Biochemist: The target is a YfcL family protein from Pseudomonadota: MSSTSSFIEYGEQLDQRLRDMERNVPEEQLFAYSYLMGHISLVTYEEGTDVAEFNLRMNEAIEQAFNVDRLSEDDKSLISHLWHQIKA

The starting minibinder is: SKEMREKMREVFIAIGRVALARRRGEIDDDDIETVRDAMERAGIDDDDVDEIIDLLEEAMDSEDFKEYIMKVHRILQEELKEVLKEAKKAAAQ

In silico complex, binder last:
């Protein structure tokens, strides 16, 4: 199905982009890559239709995780910045 | 399953916490045990669990910490792809 394929394909592209980028980032930022990979893995394999829905679910997942996980404001900013850098 | 995918997210988050521990000081045994527990809850194959734990233990005092974590990410992503491939195959029948 082309809509479902587009959703999953986008998630896999995000994973690949993160893997490409992590080669060149300082070690201090590496946790943000792990964090996003986790959320992308969860969202990619939900039933969804398009990129806009993927991004909406990612925004929701990250926001909920920020409320639960004990992260500094700087760490939250780094994760958010990275997410905005990779998304379409 | 939905529960299994959520358990995989927890594994990646636990890896992220190891990287945070490294940045703030040193990784301790509790950090490593947390990752092991998360992987076991996610049902990751015992051989992959052992390989990842070995990589993390090597990473603890290594100048190549990033290289070790990148390998861990690769193993986890490959494991996730296999789980999804099997689920997709089952759904297609």
């Amino acid at each position: 199905m082309s809509s479902t394929s587009s959703f999953i394909e986008y998630g896999e592209q995000l994973d690949q982009r993160l893997r490409d980028m992590e080669r060149n980032v300082p070690e201090e930022q590496l946790f943000a890559y792990s964090y996003l990979m986790g959320h992308i893995s969860l969202v990619t394999y939900e039933e969804g239709t398009d990129v806009a829905e993927f991004n909406l679910r990612m925004n929701e997942a990250i926001e909920q995780a920020f409320n639960v996980d004990r992260l500094s404001e700087d760490d939250k900013s780094l994760i958010s910045h990275l997410w905005h850098q990779i998304k379409a | 399953s939905k529960e299994m995918r959520e358990k995989m997210r927890e594994v990646f988050i636990a890896i992220g916490r190891v990287a945070l521990a490294r940045r703030r000081g040193e990784i301790d045994d509790d950090d490593i045990e947390t990752v092991r527990d998360a992987m076991e809850r996610a049902g990751i194959d015992d051989d992959d669990v052992d390989e990842i734990i070995d990589l993390l233990e090597e990473a603890m005092d290594s100048e190549d910490f990033k290289e070790y974590i990148m390998k861990v990410h690769r193993i986890l992503q490959e494991e996730l792809k296999e789980v999804l491939k099997e689920a997709k195959k089952a759904a297609a029948q």

How does it sit?

Structural biologist: Its first and fourth helices lie against a mostly helical surface, covering the target's Leu30, Phe31, Met37 and Tyr45, with polar contacts around them. The structures and binding changes are all computed predictions, not measurements.

Biochemist: Take F12Y. The binder's Phe12 rests on the target's Met37 and Gly38. I can only afford improvements, so does it qualify?

Structural biologist: It doesn't; predicted binding is flat. Tyrosine keeps those contacts, and its hydroxyl apparently adds little.

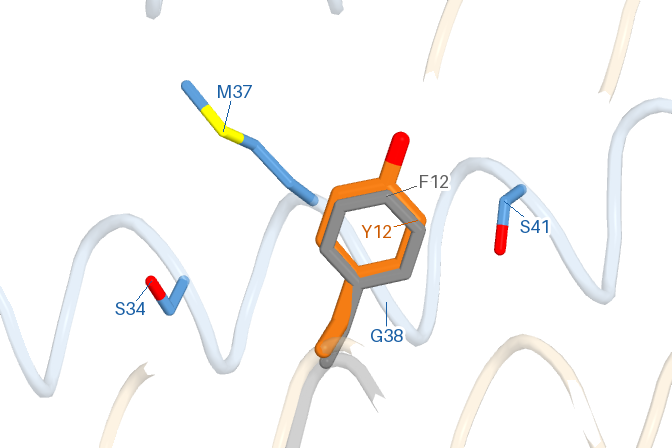
F12Y beside the target's Met37 and Gly38, with the old side chain gray, the new one orange and target residues blue. Here and below, any dashes link polar atoms that lie close in one sampled model; the description keeps to bonds found in a majority of the models.

Biochemist: The binder's Leu84 touches the target's Tyr45. What is your verdict on L84Y?

Structural biologist: Favourable; predicted binding rises greatly, making this the running best. Tyrosine keeps Tyr45, reaches the target's Ile8 and Glu47, and hydrogen-bonds to the latter. The larger ring probably covers surface that leucine cannot.

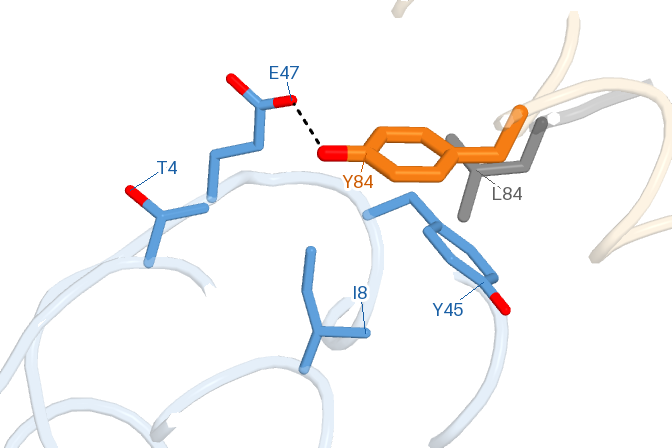
L84Y with the target's Ile8, Tyr45 and Glu47.

Biochemist: With Tyr84 carried forward, the binder's Lys2 has no stable target contact. Up, down or flat after K2R?

Structural biologist: Flat, in the model. Arginine finds no lasting partner either, and the charge is unchanged.

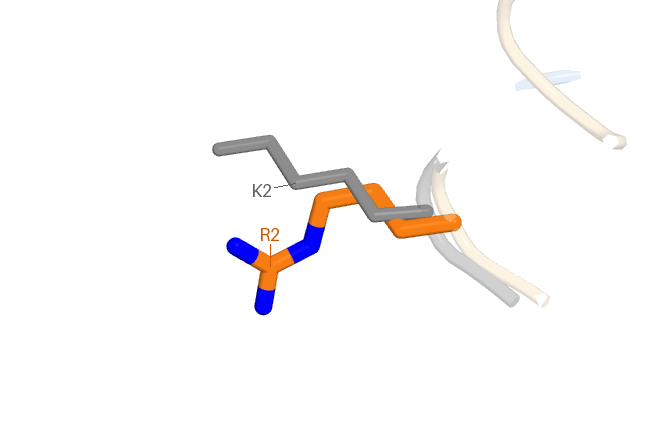
K2R, with no target residue near enough to draw.

Biochemist: The binder's Arg22 forms a salt bridge with the target's Glu27. Does R22M weaken binding?

Structural biologist: Yes, severely, by prediction. No reliable complex emerges, so the new contacts are unknown. Uncharged methionine cannot replace the salt bridge, which may anchor this end.

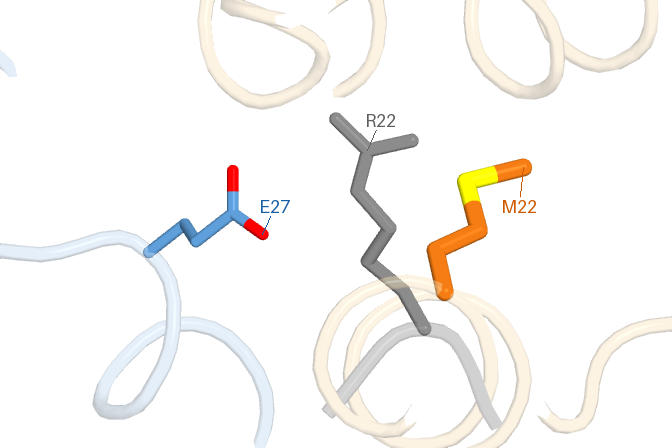
R22M laid onto the earlier design's pose, beside the target's Glu27.

Biochemist: Back to the binder's Phe12, over the target's Met37 and Gly38. Is F12L an improvement?

Structural biologist: No, a large predicted regression, with the binder's placement uncertain. Glycine leaves room on a helix surface, and since tyrosine is tolerated, I infer that a broad ring fills it better than leucine.

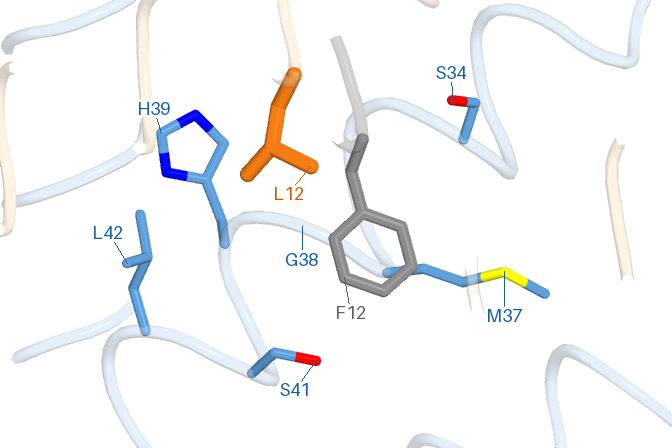
F12L with the target's Ser34, Met37 and Gly38.

Biochemist: The binder's Lys66 hydrogen-bonds to the backbone of the target's Glu22, Arg23 and Val25, and leans on its Arg23 and Leu30. Does K66D earn a place in my budget?

Structural biologist: It doesn't; predicted binding plunges, and no dependable pose remains. Lysine probably caps the carbonyls at the end of a target helix, whereas aspartate is short, negative and unable to donate those bonds.

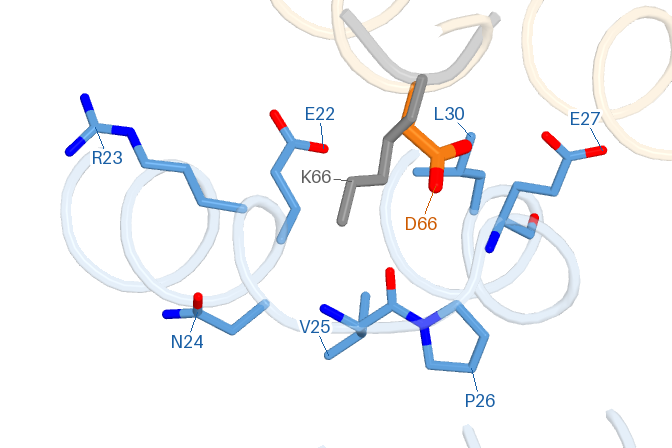
K66D laid onto the earlier design's pose, near the target's Glu22, Arg23, Val25 and Leu30.

Biochemist: The binder's Arg23 touches the target's Glu28, hydrogen-bonds to its backbone and pairs with the target's Asp75. How do you judge R23G?

Structural biologist: Very unfavourable, in the model. Glycine holds no steady contact, the binder shifts, and its Tyr84 loses the target's Glu47. Arginine may help position the whole helix, which glycine could also destabilize.

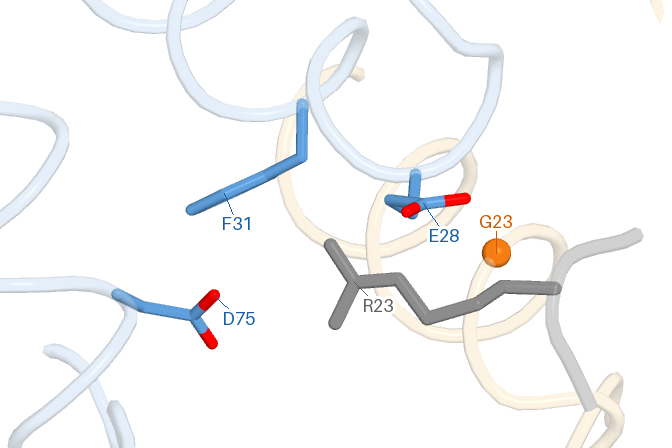
R23G with the target's Glu28, Phe31 and Asp75.

Biochemist: The binder's Ile69 sits against the target's Leu30. Which way does binding go with I69Q?

Structural biologist: Far down, as computed, with no trustworthy arrangement of the pair. A polar amide presumably suits this hydrophobic contact poorly.

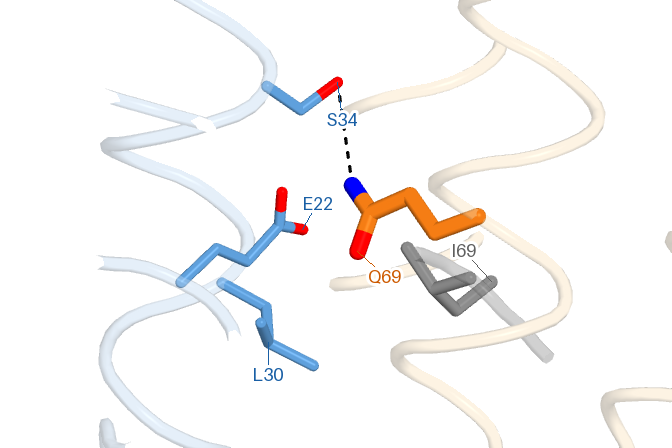
I69Q with the target's Glu22, Leu30 and Ser34.

Biochemist: Again the binder's Arg23, which holds the target's Glu28 and Asp75. Does R23E weaken binding?

Structural biologist: Yes, the predicted loss is large. Glutamate still touches Glu28, but the backbone bond and salt bridge vanish. It also puts like charges together, probably adding repulsion.

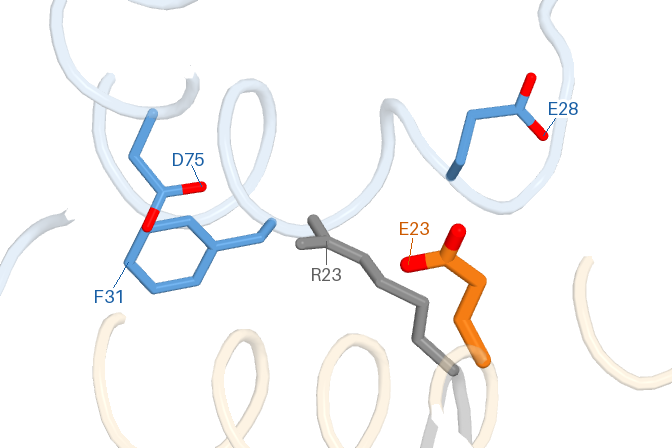
R23E with the target's Glu28, Phe31 and Asp75.

Biochemist: Does R23Q, replacing that same arginine with a neutral residue, improve binding?

Structural biologist: No, a predicted regression, though milder than with glycine or glutamate. Glutamine touches the target's Glu28 without either polar link. Together, these mutations suggest that a long side chain helps, but should be positive.

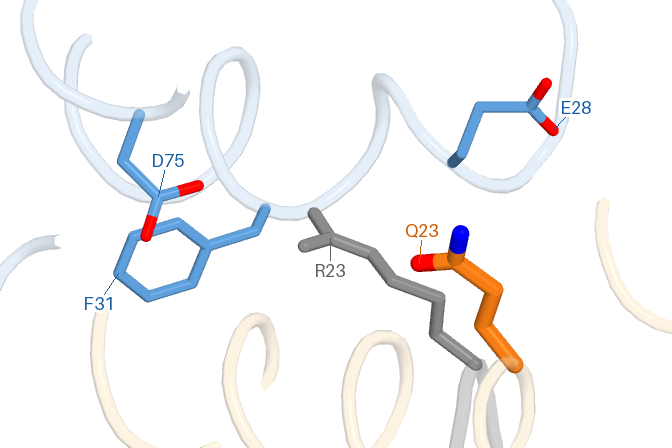
R23Q with the target's Glu28, Phe31 and Asp75.

Biochemist: The binder's Arg17 only grazes the target's Phe31. Is R17F worth paying for?

Structural biologist: No; expected binding is level. The new ring packs against Phe31, but the binder's Arg9 loses its polar links to the target's His39 and Asp69. Gains and losses may cancel.

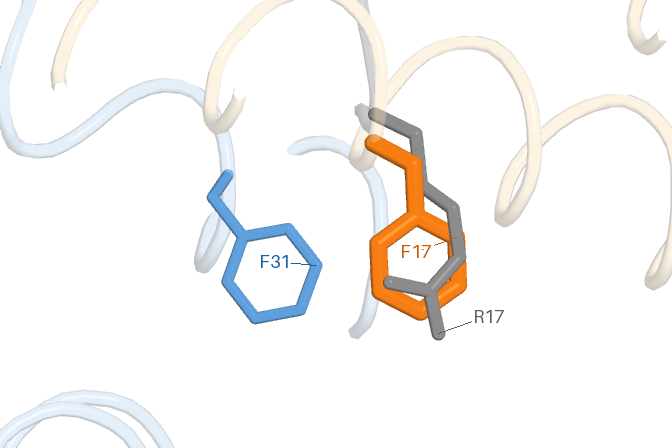
R17F beside the target's Phe31.

Biochemist: The binder's Tyr84 spans the target's Ile8, Tyr45 and Glu47. Your verdict on Y84K?

Structural biologist: Unfavourable; predicted binding falls. Lysine keeps only Tyr45, as leucine did, and forms no salt bridge with Glu47. That again points to the ring's breadth.

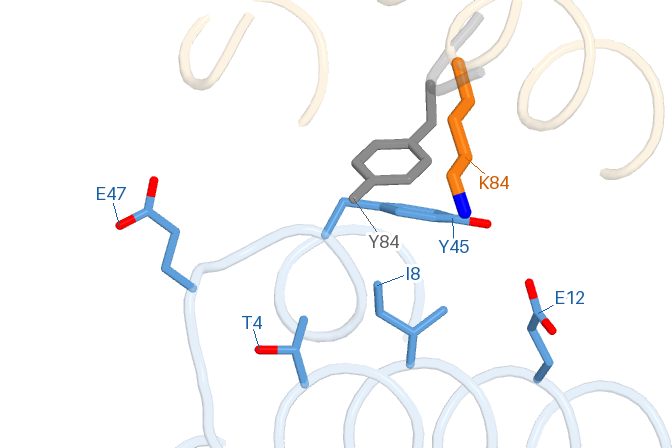
Y84K with the target's Ile8, Tyr45 and Glu47.

Biochemist: The binder's Arg9 lies on the target's Gly38 and His39, hydrogen-bonding to the histidine and pairing with its Asp69. Up, down or flat for R9N?

Structural biologist: Down, in the prediction. Asparagine retains only Gly38, and is probably too short to reach the other partners.

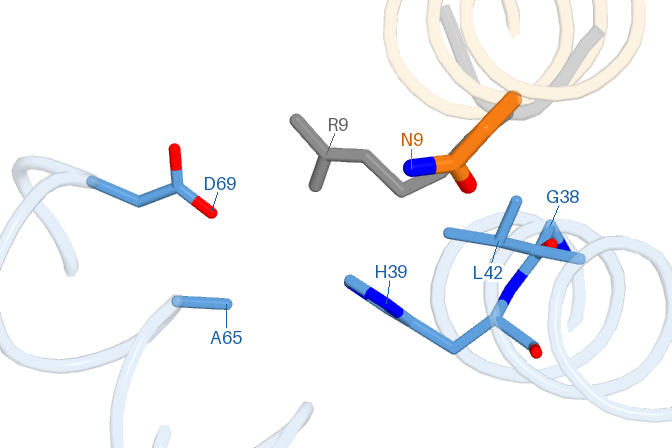
R9N with the target's Gly38, His39 and Asp69.

Biochemist: The binder's Ile13 nestles against the target's Tyr35. Does I13R weaken binding?

Structural biologist: Yes, sharply, according to the model. Arginine leaves Tyr35 and pairs with the target's Asp69, which the binder's Arg9 loses. It seems to sacrifice hydrophobic packing merely to take over a neighbour's salt bridge.

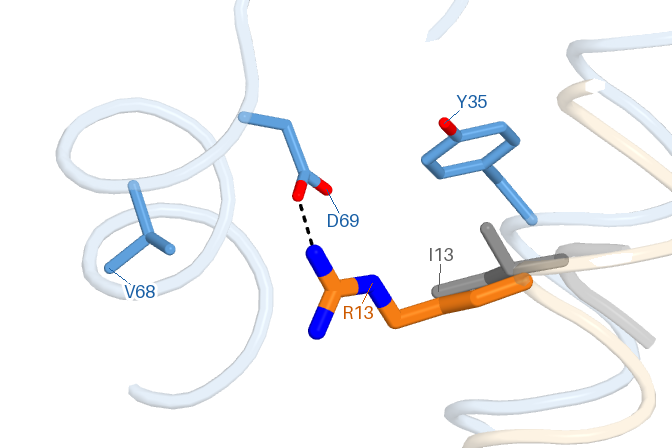
I13R with the target's Tyr35, Val68 and Asp69.

Biochemist: In the running best, the binder's Ala19 touches the target's Leu30. Does A19F represent an improvement?

Structural biologist: No, a major predicted setback, without a convincing docked structure. Alanine probably fits where the helices approach closely, leaving no room for a ring.

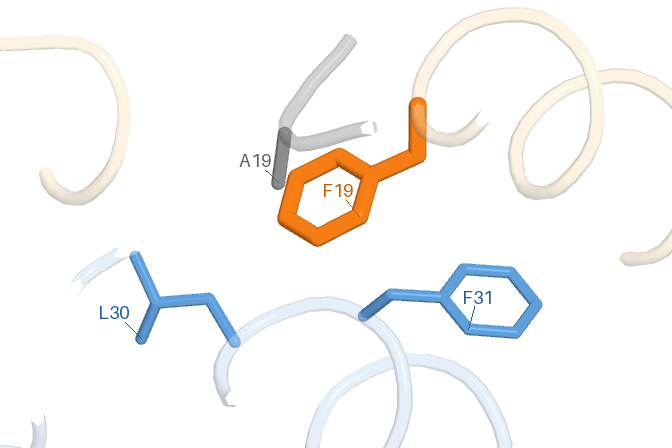
A19F with the target's Leu30 and Phe31.

Biochemist: The binder's Gln77 now rests on the target's Asp15. Does Q77M make my shortlist of improvements?

Structural biologist: It doesn't; computed binding drops steeply. Methionine contacts the target's Ser41 instead, and the binder's Tyr84 loses the target's Ile8. An amide may better suit the charged surroundings of Asp15.

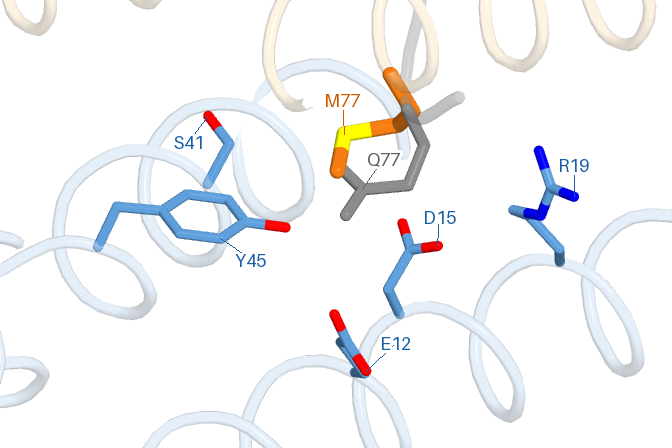
Q77M with the target's Asp15, Arg19 and Ser41.

Biochemist: The binder's Leu20 lies against the target's Phe31. How would you rate L20K?

Structural biologist: Strongly unfavourable, by prediction. Lysine still touches Phe31 and pairs with the target's Asp75, but the binder's Arg23 loses that salt bridge. Competition for the acid, plus charge on a hydrophobic patch, could explain it.

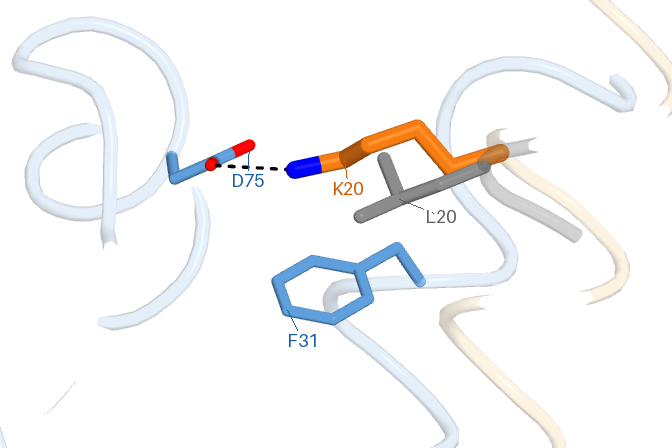
L20K with the target's Phe31 and Asp75.

Biochemist: The binder's Arg5 lies along the target's Leu42, Tyr45 and Glu46. Does binding rise, fall or hold with R5A?

Structural biologist: It rises greatly in the model, giving a new running best. Alanine keeps Leu42 and Tyr45, and the binder's Gln77 gains a hydrogen bond to the target's Arg19. Yet the binder's Arg9 loses its polar links and Tyr84 its hydrogen bond, so contacts alone don't explain the gain. Perhaps a small side chain lets the helix settle better.

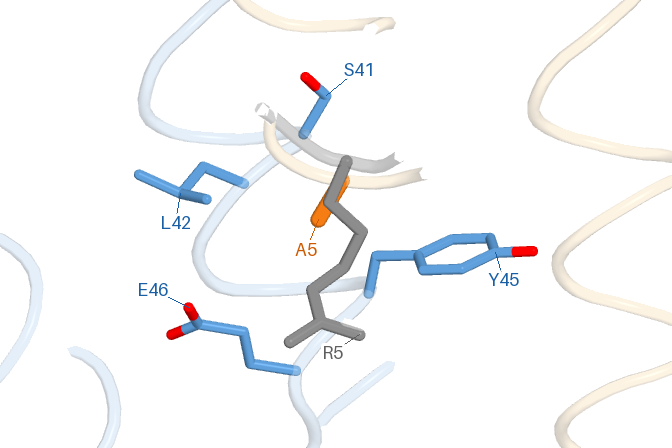
R5A with the target's Leu42, Tyr45 and Glu46.

Biochemist: Carrying Ala5 and Tyr84, the binder has Arg9 against the target's Gly38, His39 and Leu42. Does R9Q weaken binding?

Structural biologist: No, predicted binding looks unaffected. Glutamine keeps Gly38 and Leu42 and hydrogen-bonds to His39. Reach may matter more than charge, although the asparagine trial had a different background, with Arg9's salt bridge still there to lose.

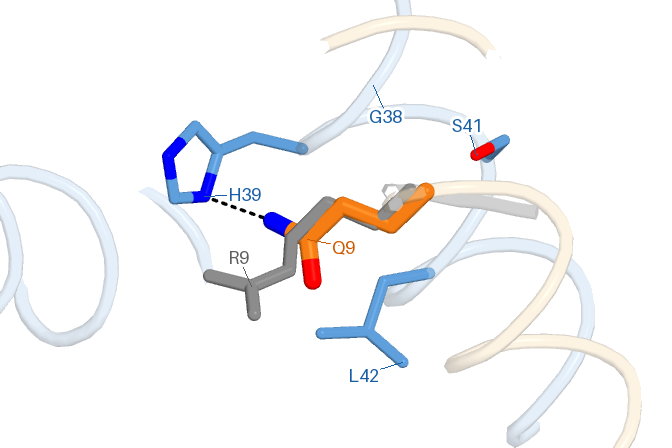
R9Q with the target's Gly38, His39 and Leu42.

Biochemist: Which design is best overall?

Structural biologist: The one carrying L84Y and R5A, with a confidently modelled interface and far better predicted binding than the start: SKEMAEKMREVFIAIGRVALARRRGEIDDDDIETVRDAMERAGIDDDDVDEIIDLLEEAMDSEDFKEYIMKVHRILQEELKEVYKEAKKAAAQ

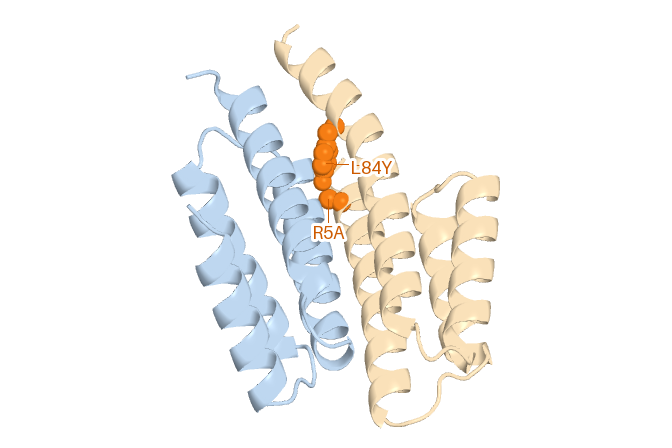
The final complex, with the target pale blue, the binder pale orange and the side chains that differ from the start as orange spheres.

Biochemist: So what does this target want from a binder?

Structural biologist: The predictions favor an aromatic ring at binder position 12, over the target's Met37 and Gly38, and tyrosine at 84, spanning its Ile8 and Tyr45. They favor small alanines at 5 and 19, and hydrophobic residues at 13, 20 and 69, against the target's Tyr35, Phe31 and Leu30.

For polar contacts, they favor arginines at binder positions 22 and 23, facing the target's Glu27 and Asp75, lysine at 66 for its backbone, glutamine at 77, and a long polar side chain at 9. Positions 2 and 17 look more forgiving. They argue against removing those positive anchors, adding bulk at 19, or putting polar groups on the hydrophobic contacts, even when that offers a salt bridge.